The target is tubulin-specific chaperone A from Ustilaginaceae: MSAELASIKRQLTIKTGEESSYLVEAKQQETRIAQFIDAGRDEYDVKQQRSVLADTLKMIPDCRKRLQLATDELLNYVQGLQDSPQVNESSELVAAKQLLTETQAQLDSPLPVV

The starting design is an 87-residue minibinder: PSELARRIAELKALLEAAKEAAERGRTEEARRLLAEGREQAREIKREIEELAAAEGVDDDAVIALEIGLFPMRRQAQIVELRLRGRQ

Predicted starting complex, target first:
């Protein structure tokens, strides 16, 4: 695997994980808010939980932008390689195409909005 | 790599304890746990960077450690936000 392709794949994988981490955190914070309300916590505590959620949600659009940019970089690299018959059959190209498929599915998912 | 993964799991438990303490109004306990967690996160990050620079290290293993550590920074921020709101 070329060093450039390996670096591009690494960054894409990291960006996927970073966005997923914020999405998981946002869902957990929504659950936490519901728990505070059900337990009868005072308005100040609930407002604090809503502020934590809002802050988390603000991070997600930038993560999506960075994920899209990393996906585009890999796509451009793979498209440049597809003109070579030897590369088209390589396990490196197959793995890159599989990663693109997985990340496109994630990019197609709607984002929560603040 | 397995040692760093174990330390990340311990860090996760530490920051969960800090978050619980902050939620229950145990401010001094939460601050102590948060400070310890931030120190451990910094040490783990440095060791991951050293591992990434080492020869013969599996890139996939380093990536997994980086992804595992990333949420710990956000967990520490959440504890911080809760502590500021109770001042």
């Amino acid at each position: 695997m070329s060093a450039e392709l390996a670096s591009i794949k690494r960054q894409l994988t990291i960006k996927t994980g970073e966005e997923s981490s914020y999405l998981v955190e946002a869902k957990q914070q929504e659950t936490r808010i519901a728990q505070f309300i059900d337990a009868g916590r005072d308005e100040y505590d609930v407002k604090q939980q809503r502020s934590v959620l809002a802050d988390t949600l603000k991070m997600i659009p930038d993560c999506r932008k960075r994920l899209q940019l990393a996906t585009d970089e890999l796509l451009n690299y793979v498209q440049g390689l597809q003109d070579s018959p030897q590369v088209n059959e390589s396990s490196e190209l197959v793995a890159a195409k599989q990663l693109l498929t997985e990340t496109q599915a994630q990019l197609d998912s709607p984002l929560p909005v603040v | 790599p397995s040692e760093l993964a174990r330390r990340i799991a311990e860090l996760k438990a530490l920051l969960e304890a800090a978050k619980e303490a902050a939620e229950r109004g145990r401010t001094e306990e939460a601050r102590r746990l948060l400070a310890e967690g931030r120190e451990q996160a910094r040490e783990i990050k440095r060791e991951i960077e050293e591992l990434a620079a080492a020869e013969g290290v599996d890139d996939d293993a380093v990536i997994a450690l980086e992804i595992g550590l990333f949420p710990m920074r956000r967990q520490a921020q959440i504890v911080e936000l809760r502590l500021r709101g109770r001042q």

The site is a helical face of the target, where I14, Y22 and V52 lie among charged and polar residues such as R10, E25, R32, D55 and T56. The binder lays helix 3 along it, with helix 1 reaching one end. Structures and binding outcomes alike come from prediction, not measurement. Each mutant is a change to the incumbent, the best binder so far.

We begin on helix 3 with R74F. The arginine lies against target Y22 and T56, hydrogen-bonding to T56 and the backbone of V52. This mutant's predicted binding is far weaker than the incumbent's. No reliable pose emerges, but a phenyl ring cannot supply those hydrogen bonds, a likely cause.

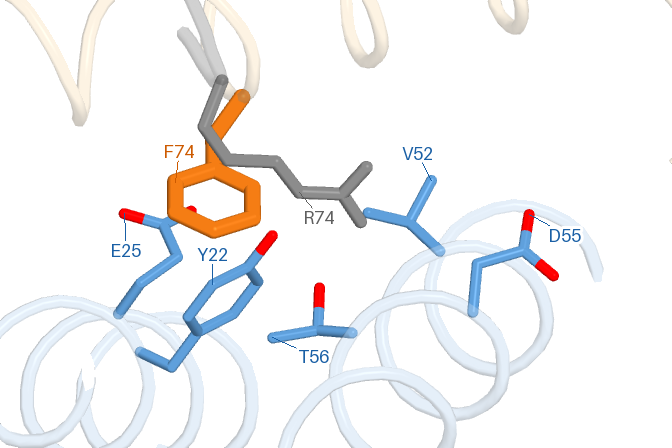
R74F near target Y22, V52 and T56, with the old side chain gray, the new one orange and target residues blue. Each close-up shows one of several predicted models, with close polar atoms joined by dashes; some don't hold up in repeat predictions, and the text doesn't count them.

D59I with I78M alters two helix 3 residues: the aspartate grazes target R10, and the isoleucine rests on target E25 and V52. Against the incumbent, the pair is computed to be far weaker. Its placement is uncertain, and neither change can be blamed alone.

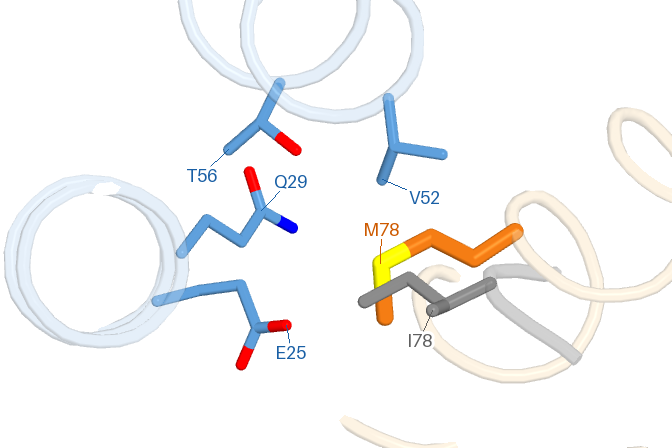
I78M beside target E25 and V52.

R74Q puts an amide in place of the arginine that meets target Y22, V52 and T56. The binder is now expected to bind less readily. There is no dependable pose to inspect, but polarity alone seems insufficient without arginine's reach or charge.

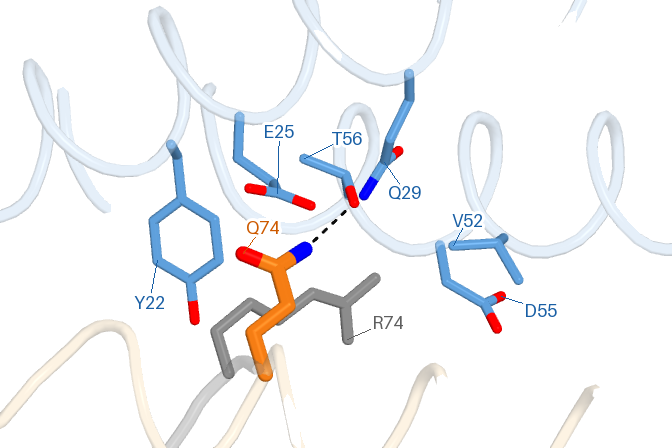
R74Q among target Y22, V52, D55 and T56.

D59Y with I78K revisits the light touch on target R10 and the packing against target E25 and V52. Modelled binding is far weaker than the incumbent's, with no settled pose. Both mutants that replace I78 suffer, perhaps because its branched shape matters, though both also alter D59.

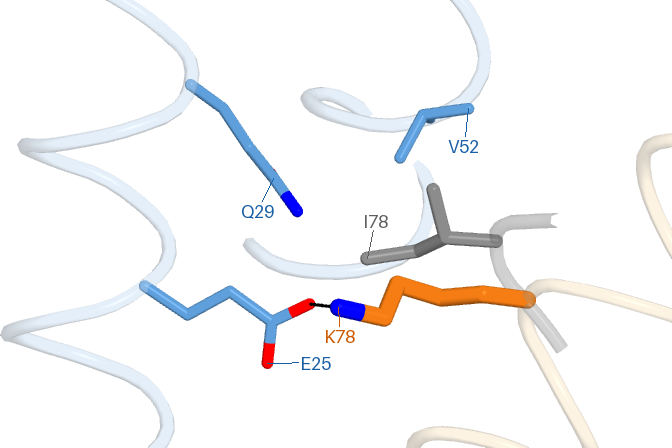
I78K with target E25, Q29 and V52.

I63W with I67S replaces two helix 3 isoleucines that sit on target T13, the first also on target R10. Relative to the incumbent, the prediction is far weaker. The complex cannot be placed with confidence; crowding by tryptophan and lost packing at serine are both plausible.

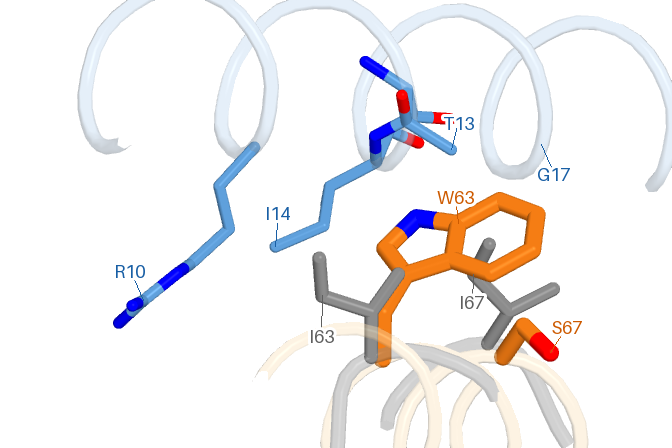
I63W and I67S laid onto the earlier design's pose, by target R10, T13, I14 and G17.

E66D with Q75W, also on helix 3, changes a glutamate that brushes target I14 and a glutamine hydrogen-bonded to target E25. The binder is predicted to engage far less readily. Without a trustworthy pose, I cannot separate the shorter acid from the bulky ring.

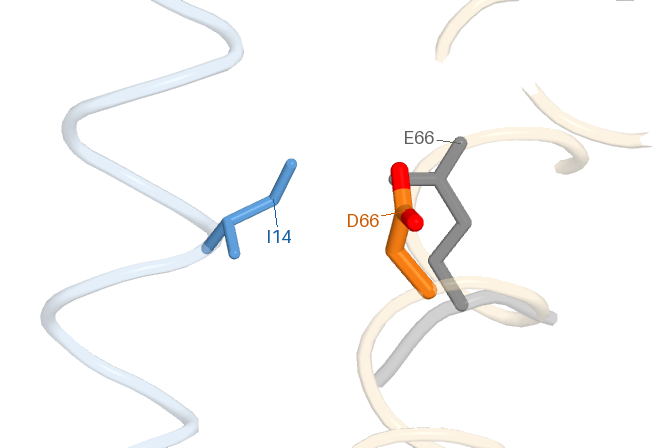
E66D next to target I14.

R82I, late in helix 3, removes an arginine that hydrogen-bonds to target Q49 and sits close to target R32. Predicted binding is stronger than the incumbent's, and the change is carried forward. I82 packs against target Q48, with a backbone hydrogen bond too, while binder E23 picks up target Q49. Relief of charge repulsion probably contributes.

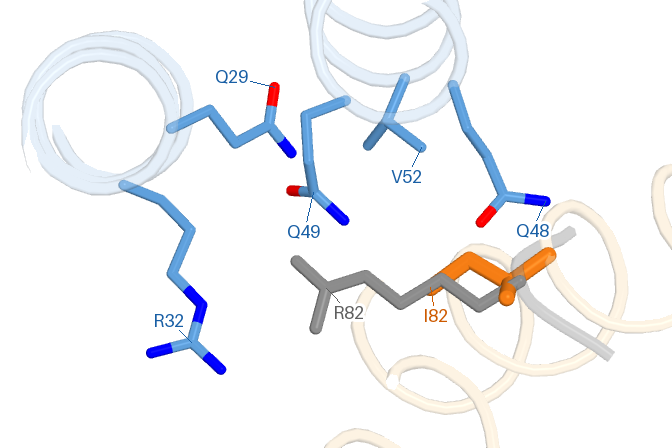
R82I amid target R32, Q48, Q49 and V52.

D59E lengthens an aspartate that now has no consistent target contact. Against the incumbent, it is computed to be about equivalent, so D59 stays. The glutamate forms a salt bridge with target R10, perhaps too exposed to be worth much.

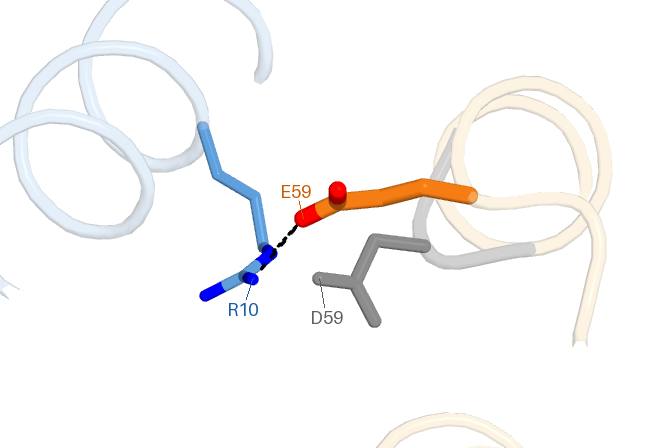
D59E and target R10.

F70L with P71K changes the middle of helix 3, where the phenylalanine lies on target I14 and E18 and the proline just reaches target S21. The binder is expected to bind more readily, and both changes are kept. L70 retains target E18, K71 packs against target S21, and binder D59 pairs with target R10. Removing a mid-helix proline may help, though this mutant cannot apportion credit.

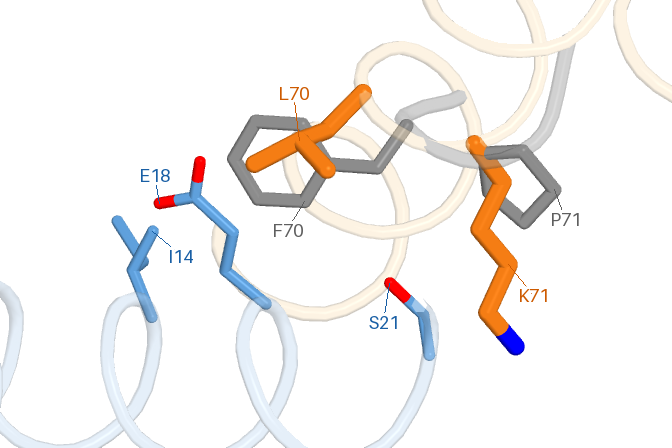
F70L and P71K facing target I14, E18 and S21.

L81F enlarges a helix 3 leucine resting on target D55. Modelled binding is on par with the incumbent's, and leucine stays. The ring spreads across target S51, V52 and D55, but binder E23 and D59 lose contacts, possibly cancelling the gain.

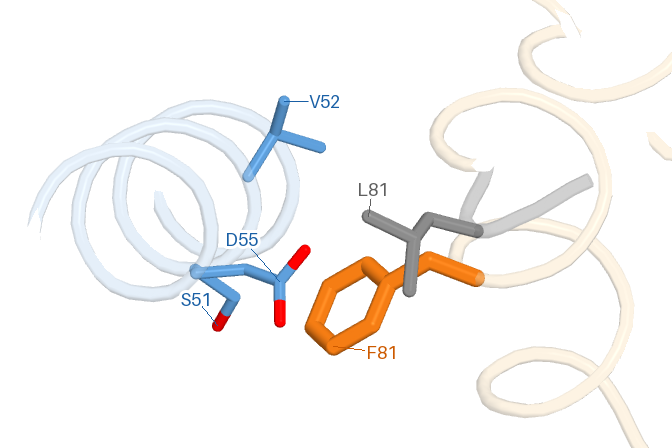
L81F over target S51, V52 and D55.

D59E returns, this time with the aspartate already salt-bridged to target R10. Versus the incumbent, the prediction is roughly level, and the change is not kept. Glutamate only skims R10, suggesting that the bridge is dispensable.

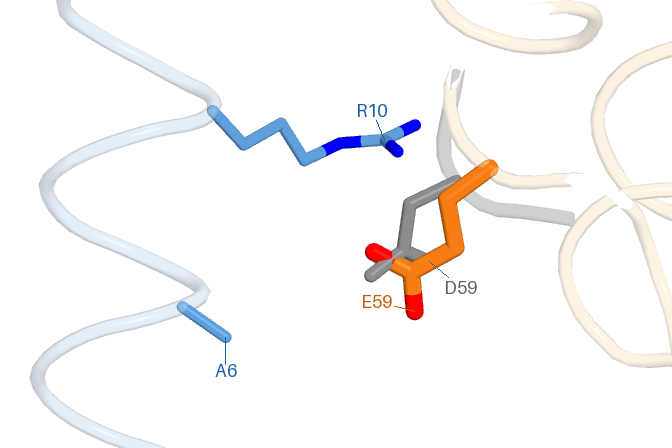
D59E near target A6 and R10.

E23R with L81R spans helices 1 and 3. The glutamate salt-bridges target R32 and contacts target F36, R41 and Q49; the leucine lies on target D55. The binder is predicted to bind far less readily. R81 gains a salt bridge to target D55, but R23 now faces a like charge in target R32, and binder R74 loses its own bridge to D55. Repulsion and competition between arginines could both contribute.

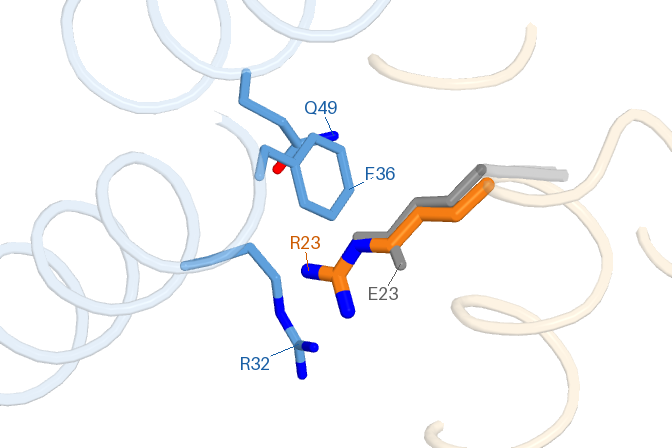
E23R with target R32, F36 and Q49.

D59Q neutralizes the aspartate paired with target R10. Computed binding is about the same as the incumbent's, which stands. Glutamine finds no lasting partner, again implying that this position contributes little.

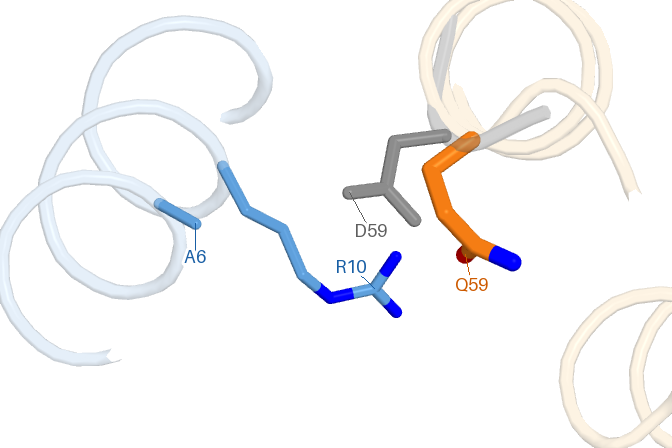
D59Q beside target A6 and R10.

R24Y replaces a helix 1 arginine close to the like charge of target R41. Set against the incumbent, it is predicted to be equivalent and is not adopted. Tyrosine leans on R41, but binder E23, D59 and R86 each shed contact, which may offset any relief.

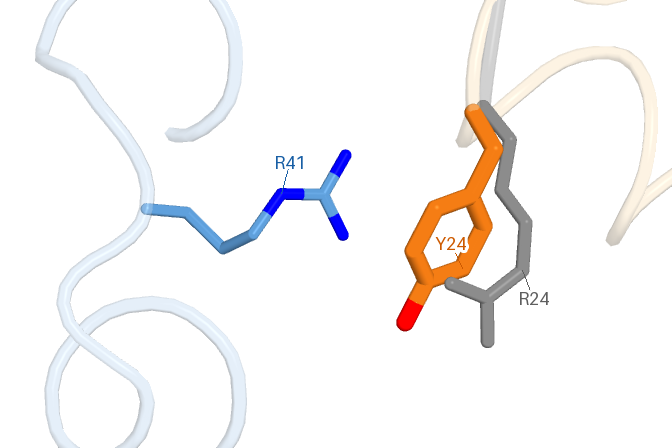
R24Y alongside target R41.

I63F puts a ring where isoleucine nestles against target R10 and T13. The binder is expected to bind far less readily, and no convincing pose results. Together with the tryptophan mutant, this suggests that the spot has little room for aromatics.

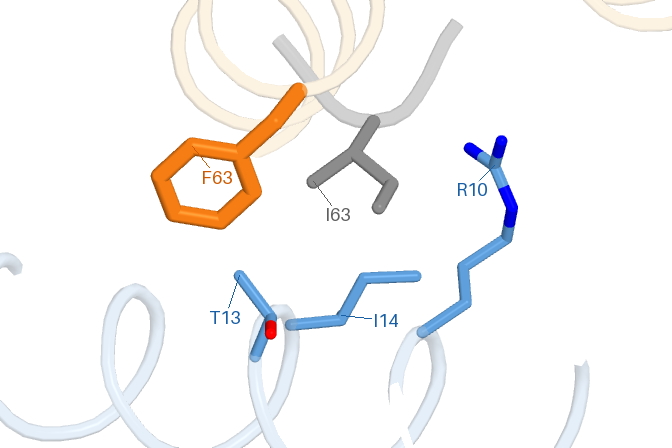
I63F by target R10, T13 and I14.

R74S with I82N changes the arginine engaging target Y22, D55 and T56, and the isoleucine touching target Q48 and V52. Predicted binding is far weaker than the incumbent's. Serine keeps only Y22, and asparagine only the backbone hydrogen bond to Q48. Earlier results make losing R74 the prime suspect, although lost packing at 82 may add to it.

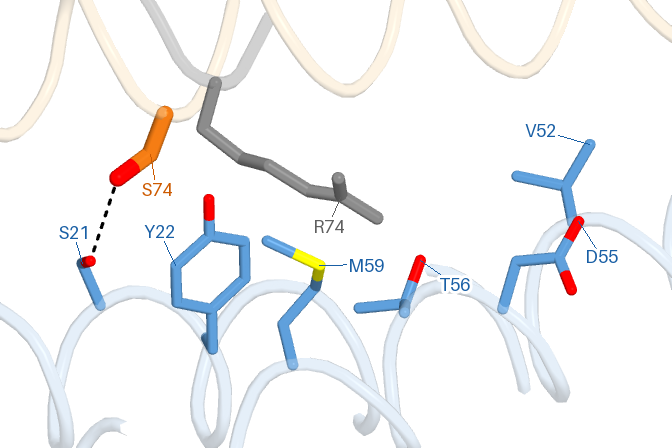
R74S among target Y22, V52, D55 and T56.

L70F restores phenylalanine where leucine touches target E18, leaving K71 in place. Against the incumbent, modelled binding is stronger, and the change is kept. The ring reaches target Y22 as well as E18, while binder I63 and I67 gain target I14 and G17, respectively. Fuller packing is the likely reason, and the earlier paired gain now appears to belong to P71K.

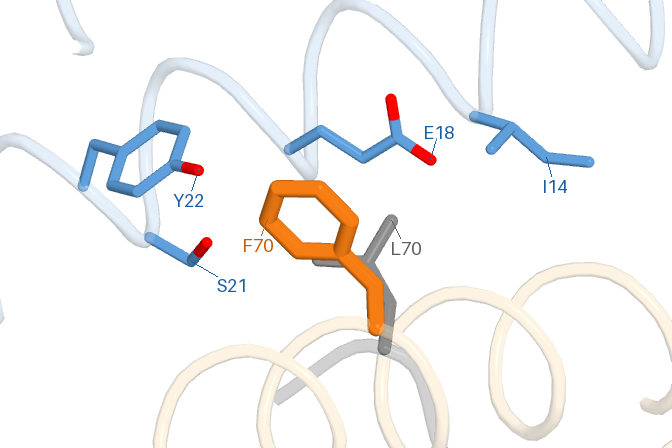
L70F with target I14, E18, S21 and Y22.

The best design thus differs from the start by P71K and R82I, and is predicted to bind far better, with a confidently modelled interface: PSELARRIAELKALLEAAKEAAERGRTEEARRLLAEGREQAREIKREIEELAAAEGVDDDAVIALEIGLFKMRRQAQIVELILRGRQ

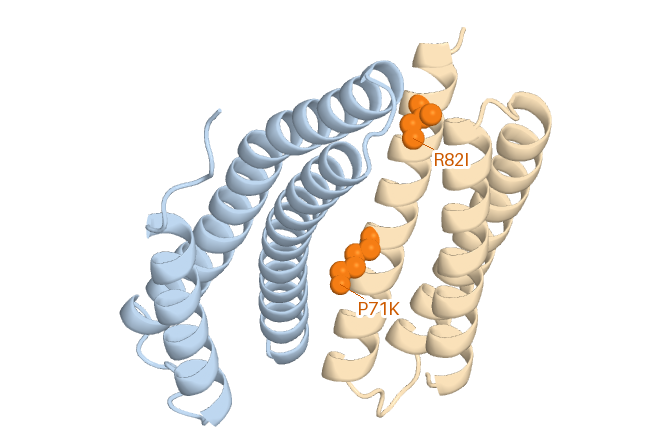
The final complex, target pale blue and binder pale orange, with side chains that differ from the start as orange spheres.

The predictions favor a binder whose helix 3 lays a mostly hydrophobic stripe along this target: isoleucines at 63 and 67 around target I14, phenylalanine at 70 against target E18 and Y22, and I78, L81 and I82 around target V52. Within that stripe they favor arginine at 74, which lies on target Y22 while pairing with target E25 and D55 and hydrogen-bonding to T56. Lysine is preferred to proline at 71, and an acid at binder position 23 probably suits target R32.

They argue against aromatics at 63, replacing R74 and, more tentatively, arginines at 23 or 82 near target R32. Binder positions 24, 59 and 81 tolerate the single changes tried, but new contacts there bring no clear gain in predicted binding.